A tryptophan, set between a histidine and a valine in a short helical turn, marks one edge of the site addressed here. The target is a beta/gamma crystallin 'Greek key' domain-containing protein from Onygenales, and the binder is a three-helix minibinder of 93 residues. All structures and binding effects described here are computed, and none is measured.

Target sequence: MKLATLMTLVLASASLSSAWHLQLYKDQNYKGKIHDRKGTLGQPCRNLEAKNKNQVESMHWDSGHWVTECRVRLYNAENCAGNSMANSGYGSWHLPAFSKKAKNKVNSYRVDCGLH

Starting binder sequence: DDAAIEALASSLLTFIKHSRNSSLISLAFSVLRAIDAYYEAQERLDERDDPDGDEAQQFRQRLRELVDEIERLFRIFLRAARAAGVSLEPFLQ

Computed backbone of the complex, before any changes:
């Protein structure tokens, strides 16, 4: 097992959040989790599973490490077509309820990161 | 395991920000891409309706392979950093 190399690094960096984190929920107030994804760099467009399309009513977003400046962009269309309907800022974004225009409209998303 | 991977990612991101060595930066990005593949496989596994089915087993195998790949790429990074005279203390503490 290669944990020994990785474990020595845990002690040095355990206090730093490194991954962006997207959690999507079917119901308001973070209930009914349907998607839970982490990453350190940008993510190309991802379509939600068919059963989860147009079902999102709340979400958590964390941009993770400040160096990457990652943001999530949410789309009503598949394949991130057209204009995004919502874009995060940097840091945390806690939406216990989507606006009427975005409620139950999410079908795809992408994560865009800078290199700073 | 997840804590160790997250710590590695944090150290690599900090290294990228402060390094002027383009080949080491490129290697650091390759480790981070493998880490992101690992996170995607975790999400795909979590989304399987049947945790004992063939798809779930395939993602568990992929997770094992990705841990091996992360270690392999990180060892290449460390070897190159050592050859370039770059301090490895941020990665060994």
């Amino acid at each position: 097992m290669k944990l020994a190399t990785l474990m020595t690094l845990v002690l040095a960096s355990a206090s730093l959040s490194s991954a962006w984190h997207l959690q999507l929920y079917k119901d308001q107030n973070y209930k009914g989790k349907i998607h839970d994804r982490k990453g350190t760099l940008g993510q190309p467009c991802r379509n939600l599973e068919a059963k989860n399309k147009n079902q999102v009513e709340s979400m958590h977003w964390d941009s993770g490490h400040w160096v990457t400046e990652c943001r999530v962009r949410l789309y009503n269309a598949e394949n991130c077509a057209g204009n995004s309907m919502a874009n995060s800022g940097y840091g945390s974004w806690h939406l216990p309820a989507f606006s009427k225009k975005a409620k139950n409209k999410v079908n795809s998303y992408r994560v865009d990161c800078g290199l700073h | 395991d997840d804590a160790a991977i997250e710590a590695l990612a944090s150290s690599l991101l900090t290294f990228i920000k402060h390094s002027r060595n383009s080949s080491l930066i490129s290697l650091a990005f390759s480790v981070l891409r493998a880490i992101d593949a690992y996170y995607e496989a975790q999400e795909r596994l979590d989304e399987r309706d049947d945790p004992d089915g063939d798809e779930a087993q395939q993602f568990r195998q992929r997770l094992r392979e990705l841990v091996d790949e992360i270690e392999r790429l990180f060892r290449i990074f460390l070897r190159a950093a050592r050859a370039a005279g770059v301090s490895l203390e941020p990665f060994l503490q």

The binder's first helix lies against target Val10, Ser18 and the His65 to Thr68 segment. Its second helix runs from target Leu41 and Thr40 toward a charged patch formed by Arg37, Arg46, Glu49 and Lys51. Each design is made from the current lead, initially the starting binder, and compared with it.

Design 1 combines Leu32 to Phe, Glu47 to Gly and Gln93 to Met, and is predicted to be strongly damaging. Phe32 keeps the packing on target Thr40 and Leu41, and the terminal Met93 trades contact with target Ala12 for a backbone hydrogen bond to Leu9. Gly47, in the second helix, gives up a hydrogen bond to target His35 and a salt bridge to Arg46. That loss is a plausible cause, although the three mutations are not separated.

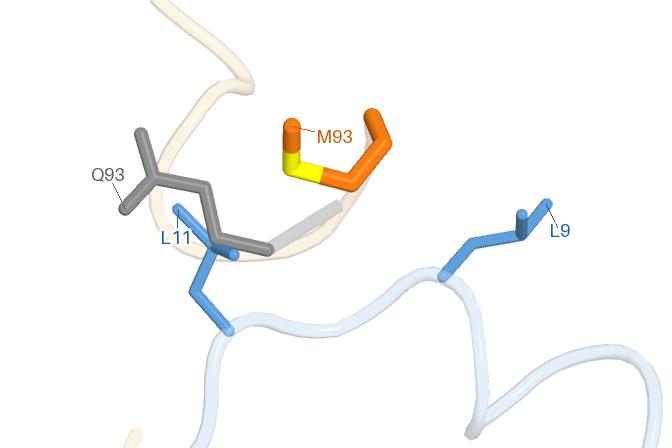
Gln93 to Met near target Leu9 and Leu11, with the old binder overlaid on the new pose, the old side chain gray, the new one orange and target residues blue. Throughout, dashed lines are the polar contacts of just the one model drawn; the text counts only contacts that most of the models share.

Design 2 changes Glu6 to Gln, Ala7 to Tyr and Leu8 to Trp in the first helix, and is less likely to bind, by the model. Gln6 adds a hydrogen bond to target Ser18, but Tyr7 loses the alanine's packing on target Val10 and Trp8 finds no lasting partner. The pose shifts, and binder Lys17 parts from target His116. The two large rings may fit poorly here.

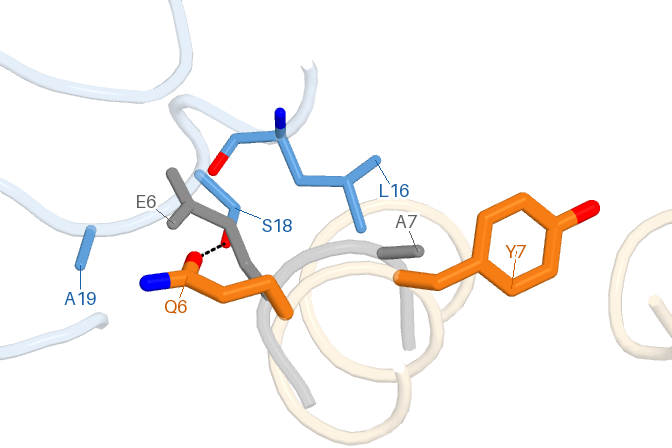
Glu6 to Gln and Ala7 to Tyr near target Leu16, Ser18 and Ala19, with the old binder overlaid on the new pose.

In design 3, Leu13 to Gln, Lys17 to Tyr and Tyr39 to Asp are together predicted to be harmful. Gln13 retains target His65 and Thr68 and adds hydrogen bonds to the backbone of Ser18 and Thr40, while Tyr17 packs only on Val67. Asp39 loses all the packing that the tyrosine made on target Ala19, Lys38 and Gly39, which the new polar contacts may not offset.

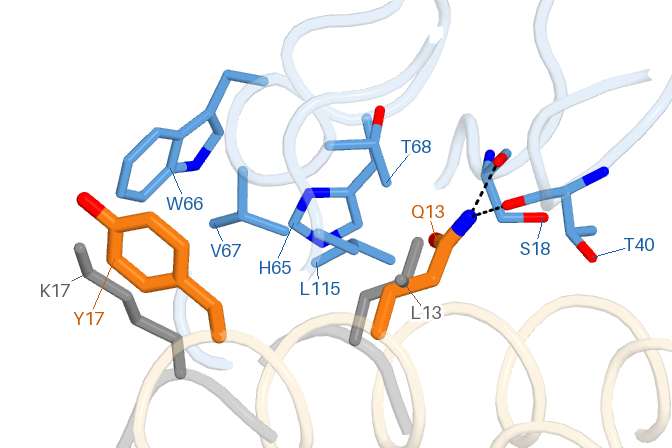
Leu13 to Gln and Lys17 to Tyr with target Ser18, Thr40 and His65 to Thr68.

Design 4 carries Lys17 to Tyr alone, which is predicted to be advantageous, and it becomes the current lead. The lysine packed on target Trp66, Val67 and His116 and hydrogen-bonded to the His116 backbone. Tyrosine keeps only Trp66 and Val67, so this nonpolar patch may simply prefer an uncharged neighbor. The setback in design 3 therefore probably arises from its other mutations.

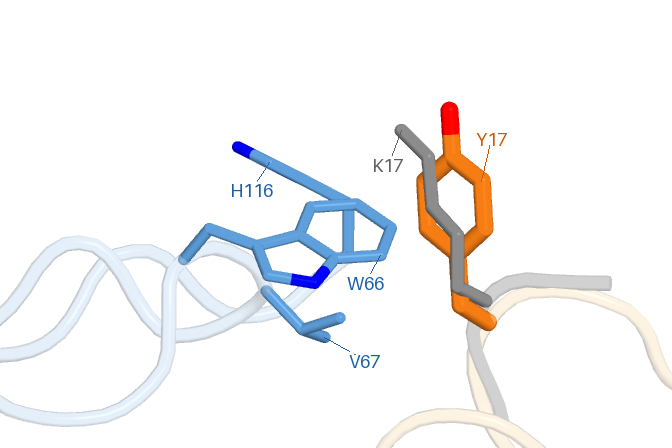
Lys17 to Tyr with target Trp66, Val67 and His116.

Design 5 pairs Ser11 to Gly in the first helix with Leu92 to Phe in the tail, and is predicted to be helpful. The old side chains only graze target Leu11 and Leu9, respectively, and neither new residue holds a persistent contact. The contacts do not explain the gain. Both mutations pass into the current lead.

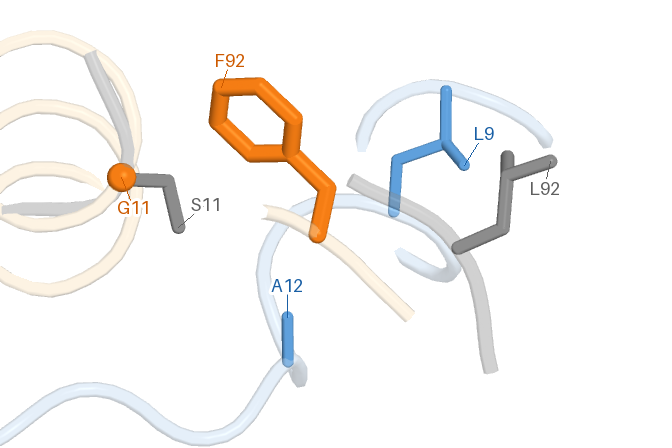
Leu92 to Phe and Ser11 to Gly near target Leu9 and Ala12, with the old binder overlaid on the new pose.

Design 6, with Ile35 to Val, Arg44 to His and Arg48 to Trp, is predicted to be damaging. Position 35 stays at the fringe of target Thr40. Both arginines formed salt bridges with target Glu49, and neither replacement engages the target. Binder Glu47 also loses its bonds to target His35 and Arg46, suggesting that the charged network loosens as a whole.

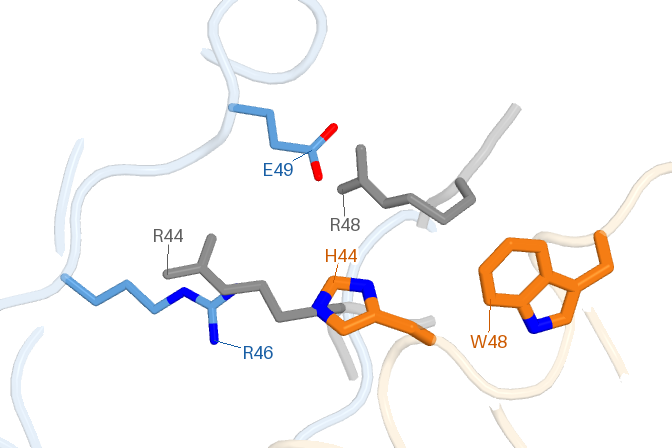
Arg44 to His and Arg48 to Trp with target Arg46 and Glu49.

Design 7 changes Glu71 to Ala in the third helix and is far less likely to bind, by the model. No reliable pose emerges. Glu71 packs on target Lys2 in the starting complex but has no stable target contact in the current lead, so the contacts leave the size of this effect unexplained.

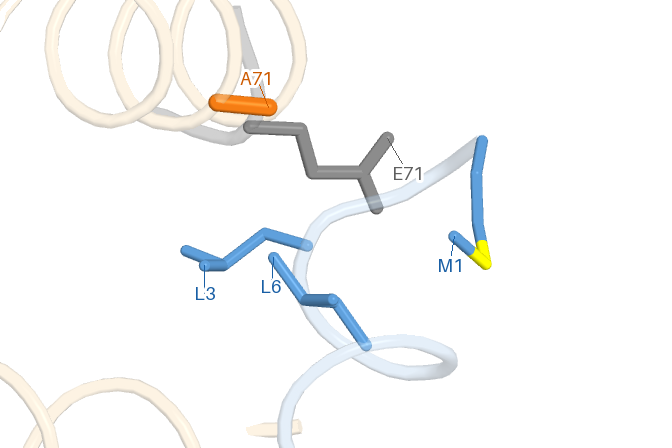
Glu71 to Ala near target Met1, Leu3 and Leu6.

In design 8, Arg44 to Glu is predicted to be harmful. The charge reversal removes a close approach to the like-charged target Arg46, but also the salt bridge to Glu49, and Glu44 merely brushes Arg37. Binder Glu40 gains bridges to both target arginines, while binder Glu43 loses Arg46 and Glu47 loses His35. With glutamates at 40, 43, 44 and 47, this helix face may hold more acid than the patch can pair.

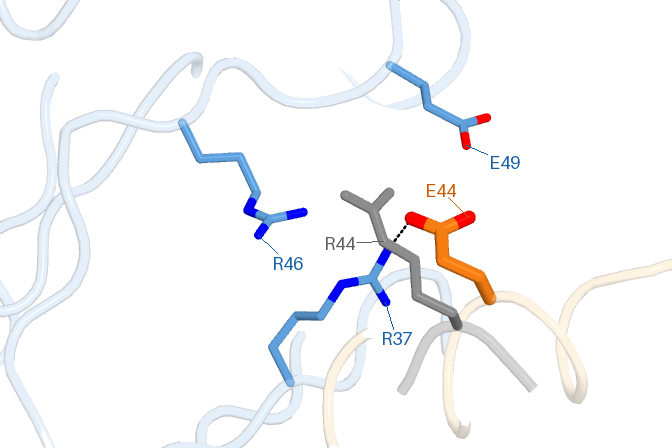
Arg44 to Glu with target Arg37, Arg46 and Glu49.

Design 9 shortens Glu40 to Asp, which is predicted to be tolerated, and the current lead is unchanged. Asp40 keeps the packing on target Arg37 and adds a salt bridge to it, while binder Arg44 loses its bridge to target Glu49. The two changes may cancel.

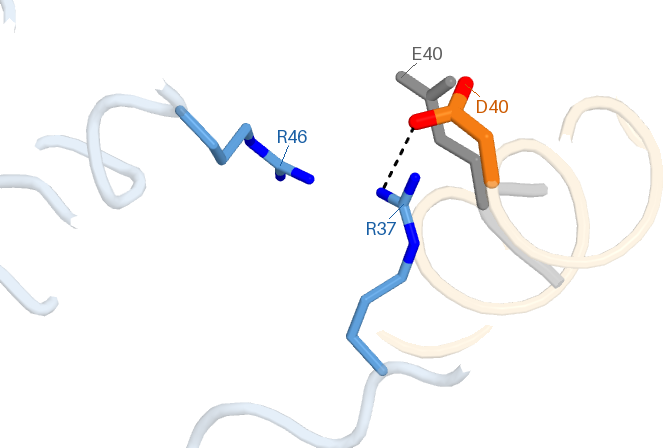
Glu40 to Asp with target Arg37 and Arg46.

Design 10 combines Ser10 to Asn with Phe91 to Leu and is predicted to be severely harmful. In the first helix, Asn10 preserves the hydrogen bond to target His65 and adds packing on His65 and Ser18. In the tail, Leu91 grazes target Val10 and Ser13, where the phenylalanine had no regular contact. Nothing in these contacts accounts for the decline.

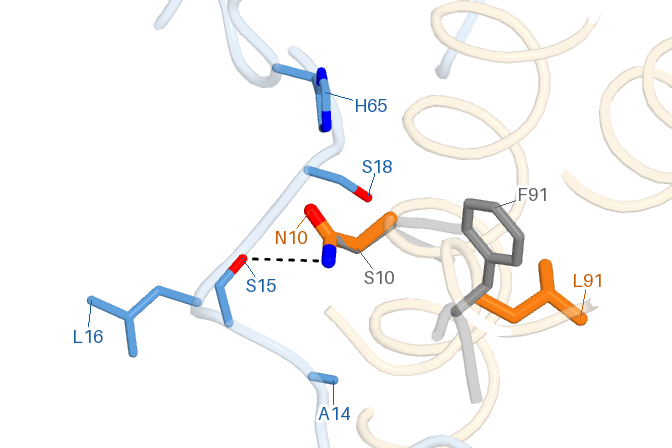
Ser10 to Asn and Phe91 to Leu with target Ala14, Ser15, Leu16, Ser18 and His65.

Design 11 brings together Leu13 to Ile, Glu43 to Gly and Arg44 to Glu, and is more likely to bind, by the model. Ile13 adds target Val67 to the packing on His65 and Thr68. Gly43 gives up packing on target His35, Asp36 and Arg37 and a bridge to Arg46, but also removes a negative charge near Glu49. Glu44, though itself near Glu49, now bridges both Arg37 and Arg46, as does binder Glu40.

Because Glu44 alone is unfavorable in design 8, removing Glu43 may be what frees the target arginines for it, although Ile13 could also supply the gain. All three mutations enter the current lead.

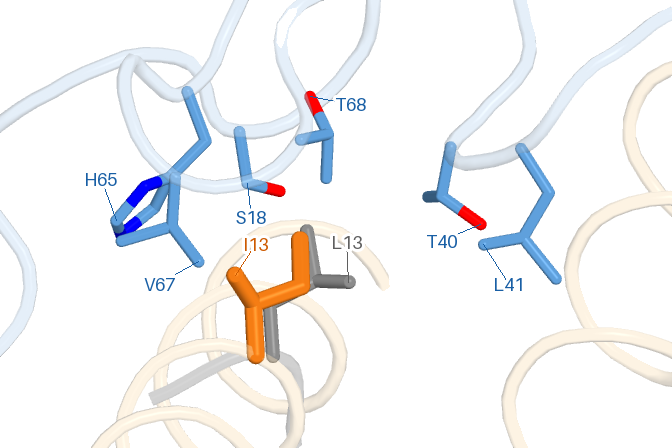
Leu13 to Ile with target Ser18, Thr40, Leu41, His65, Val67 and Thr68.

In design 12, Leu32 to Trp, Arg75 to Ile and Gln93 to Gly are predicted to be highly damaging. Trp32 still packs on target Thr40 and Leu41, but binder Ile16 and Phe29 lose target Leu115 and His116, perhaps displaced by the larger ring. Ile75 forfeits the arginine's packing and hydrogen bond at target Met1, and Gly93 loses Leu9 and Val10. Any of these changes could contribute.

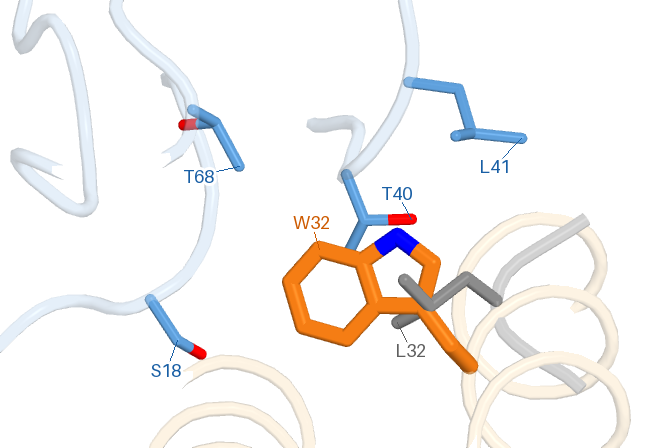
Leu32 to Trp with target Ser18, Thr40, Leu41 and Thr68.

Design 13 changes Ile5 to Asp and Ile16 to His, and is much less likely to bind, by the model. Position 5 has no lasting target contact in either form. Ile16 packed on target Leu115, whereas His16 only skims Lys2 in a different pose. Replacing two hydrophobic residues of the first helix with polar ones may disturb both the interface and the binder's own packing.

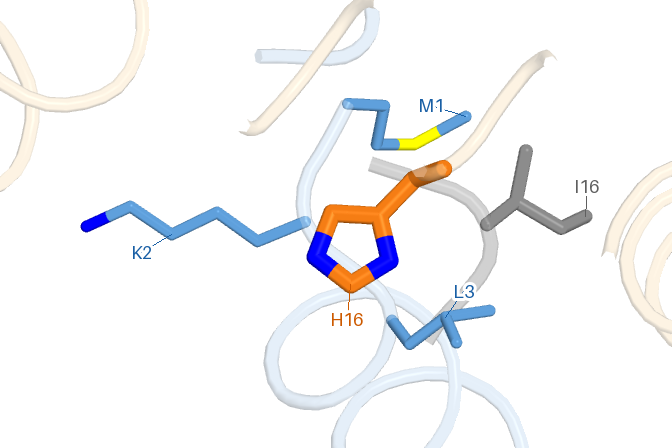
Ile16 to His near target Met1, Lys2 and Leu3, with the old binder overlaid on the new pose.

Design 14, with Ser10 to Leu and Glu40 to Leu, is predicted to be harmless but offers no gain, so neither mutation is kept. Position 10 remains in marginal contact with target Ser18 and His65. Leu40 loses the bridges to target Arg37 and Arg46, while binder Gly43 gains a backbone hydrogen bond to Arg37. The bridges from position 40 thus appear dispensable in this setting.

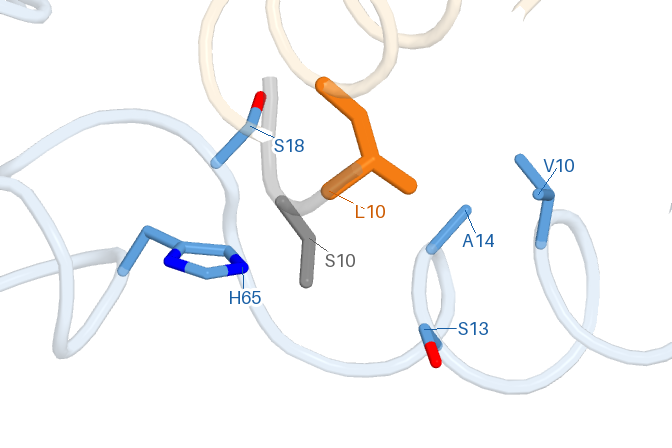
Ser10 to Leu with target Val10, Ser13, Ala14, Ser18 and His65.

In design 15, Gln58 to Ala is predicted to be neutral, and the current lead stands. This third-helix position makes no sustained target contact with either side chain, consistent with its indifference to the mutation.

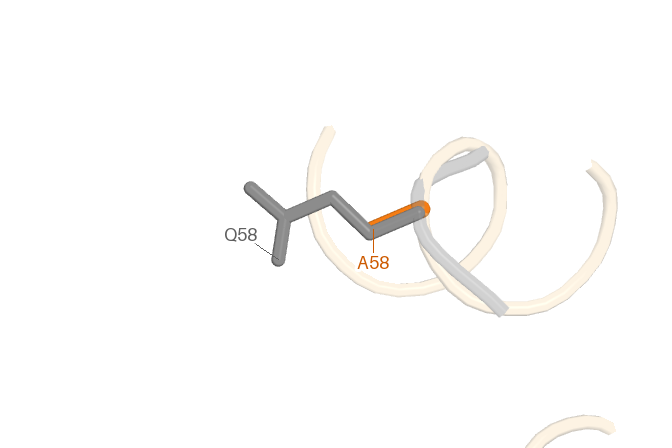
Gln58 to Ala, with no target residue close enough to be drawn.

Design 16 pairs Ile13 to Met with Glu40 to Gln and is predicted to be damaging. Met13 keeps target His65 and Thr68 and reaches Ser18 and Thr40, but loses Val67. Gln40 replaces two salt bridges with hydrogen bonds to target Gln43, Arg46 and the Lys38 backbone. Since design 14 tolerates the loss of those bridges, the flexible methionine is the likelier cause, though it is not tested alone.

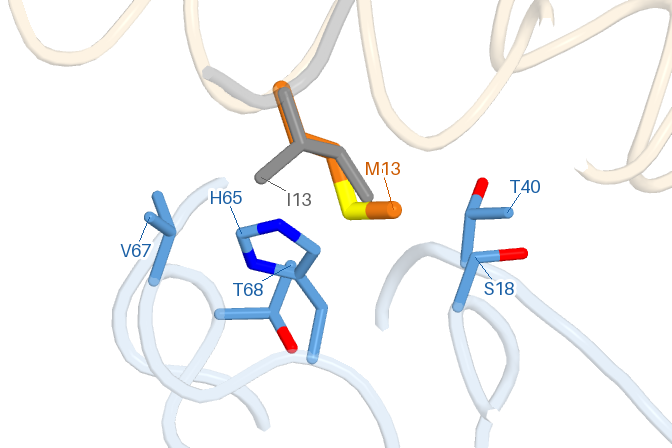
Ile13 to Met with target Ser18, Thr40, His65, Val67 and Thr68.

Design 17 trims Tyr17 to Ala, which is predicted to be tolerated without improving on the current lead. Alanine keeps the contact with target Val67 and loses Trp66. The ring therefore seems unnecessary here, and the gain in design 4 may owe more to removing lysine than to adding tyrosine.

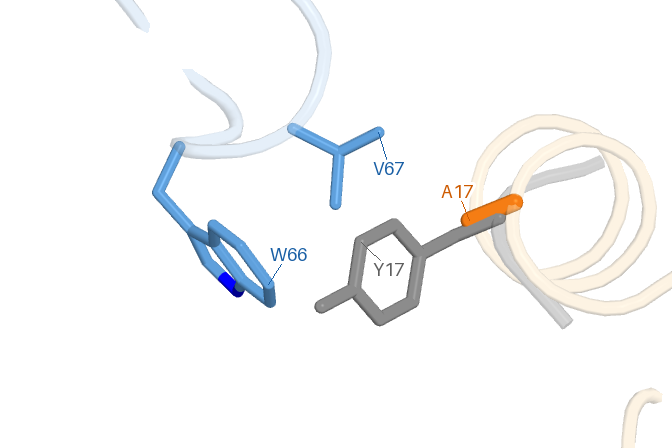
Tyr17 to Ala with target Trp66 and Val67.

Design 11 is the best overall, with a confidently modelled interface, and is predicted to be far more likely to bind than the starting binder. It carries Ser11 to Gly, Leu13 to Ile, Lys17 to Tyr, Glu43 to Gly, Arg44 to Glu and Leu92 to Phe.

Final binder sequence: DDAAIEALASGLITFIYHSRNSSLISLAFSVLRAIDAYYEAQGELDERDDPDGDEAQQFRQRLRELVDEIERLFRIFLRAARAAGVSLEPFFQ

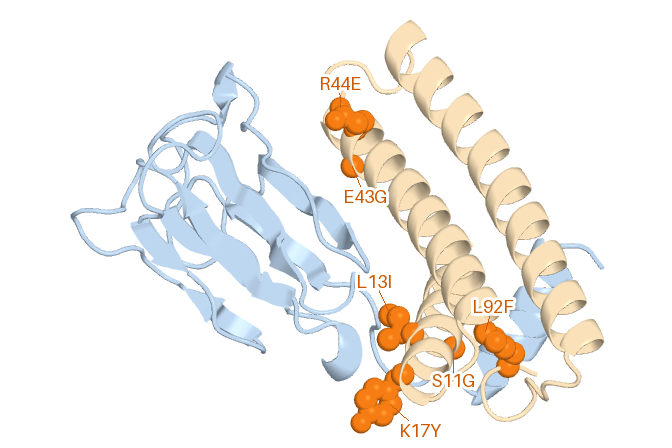
The whole final complex, with the target pale blue, the binder pale orange and side chains that differ from the start as orange spheres.

The predictions favor a binder with nonpolar packing around a polar anchor. Binder Ile13 meets target His65, Val67 and Thr68, Ile16 meets Leu115, and Phe29 and Leu32 cover Leu41. Position 17 suits an uncharged residue, large or small, against target Val67. Binder Asp36, never varied, hydrogen-bonds to target Thr40 and the Leu41 backbone, with the ring of binder Tyr39 packed on Ala19 and Lys38 nearby.

At the charged patch, the favored arrangement places binder Glu44 against target Arg37 and Arg46 with glycine at 43, Glu47 against His35, Arg48 against Glu49 and Asp49 against Lys51. Position 40 is more permissive. Along the target's N-terminal segment, the predictions favor keeping binder Glu71 and, less directly, Arg75 and the tail residues 91 to 93.

They disfavor removing Glu71 or adding Glu44 alone beside Glu43. On the weaker evidence of combined mutations, they also disfavor large rings at binder positions 7, 8 and 32, polar residues at 5 and 16, methionine at 13, and the loss of Tyr39 or Glu47.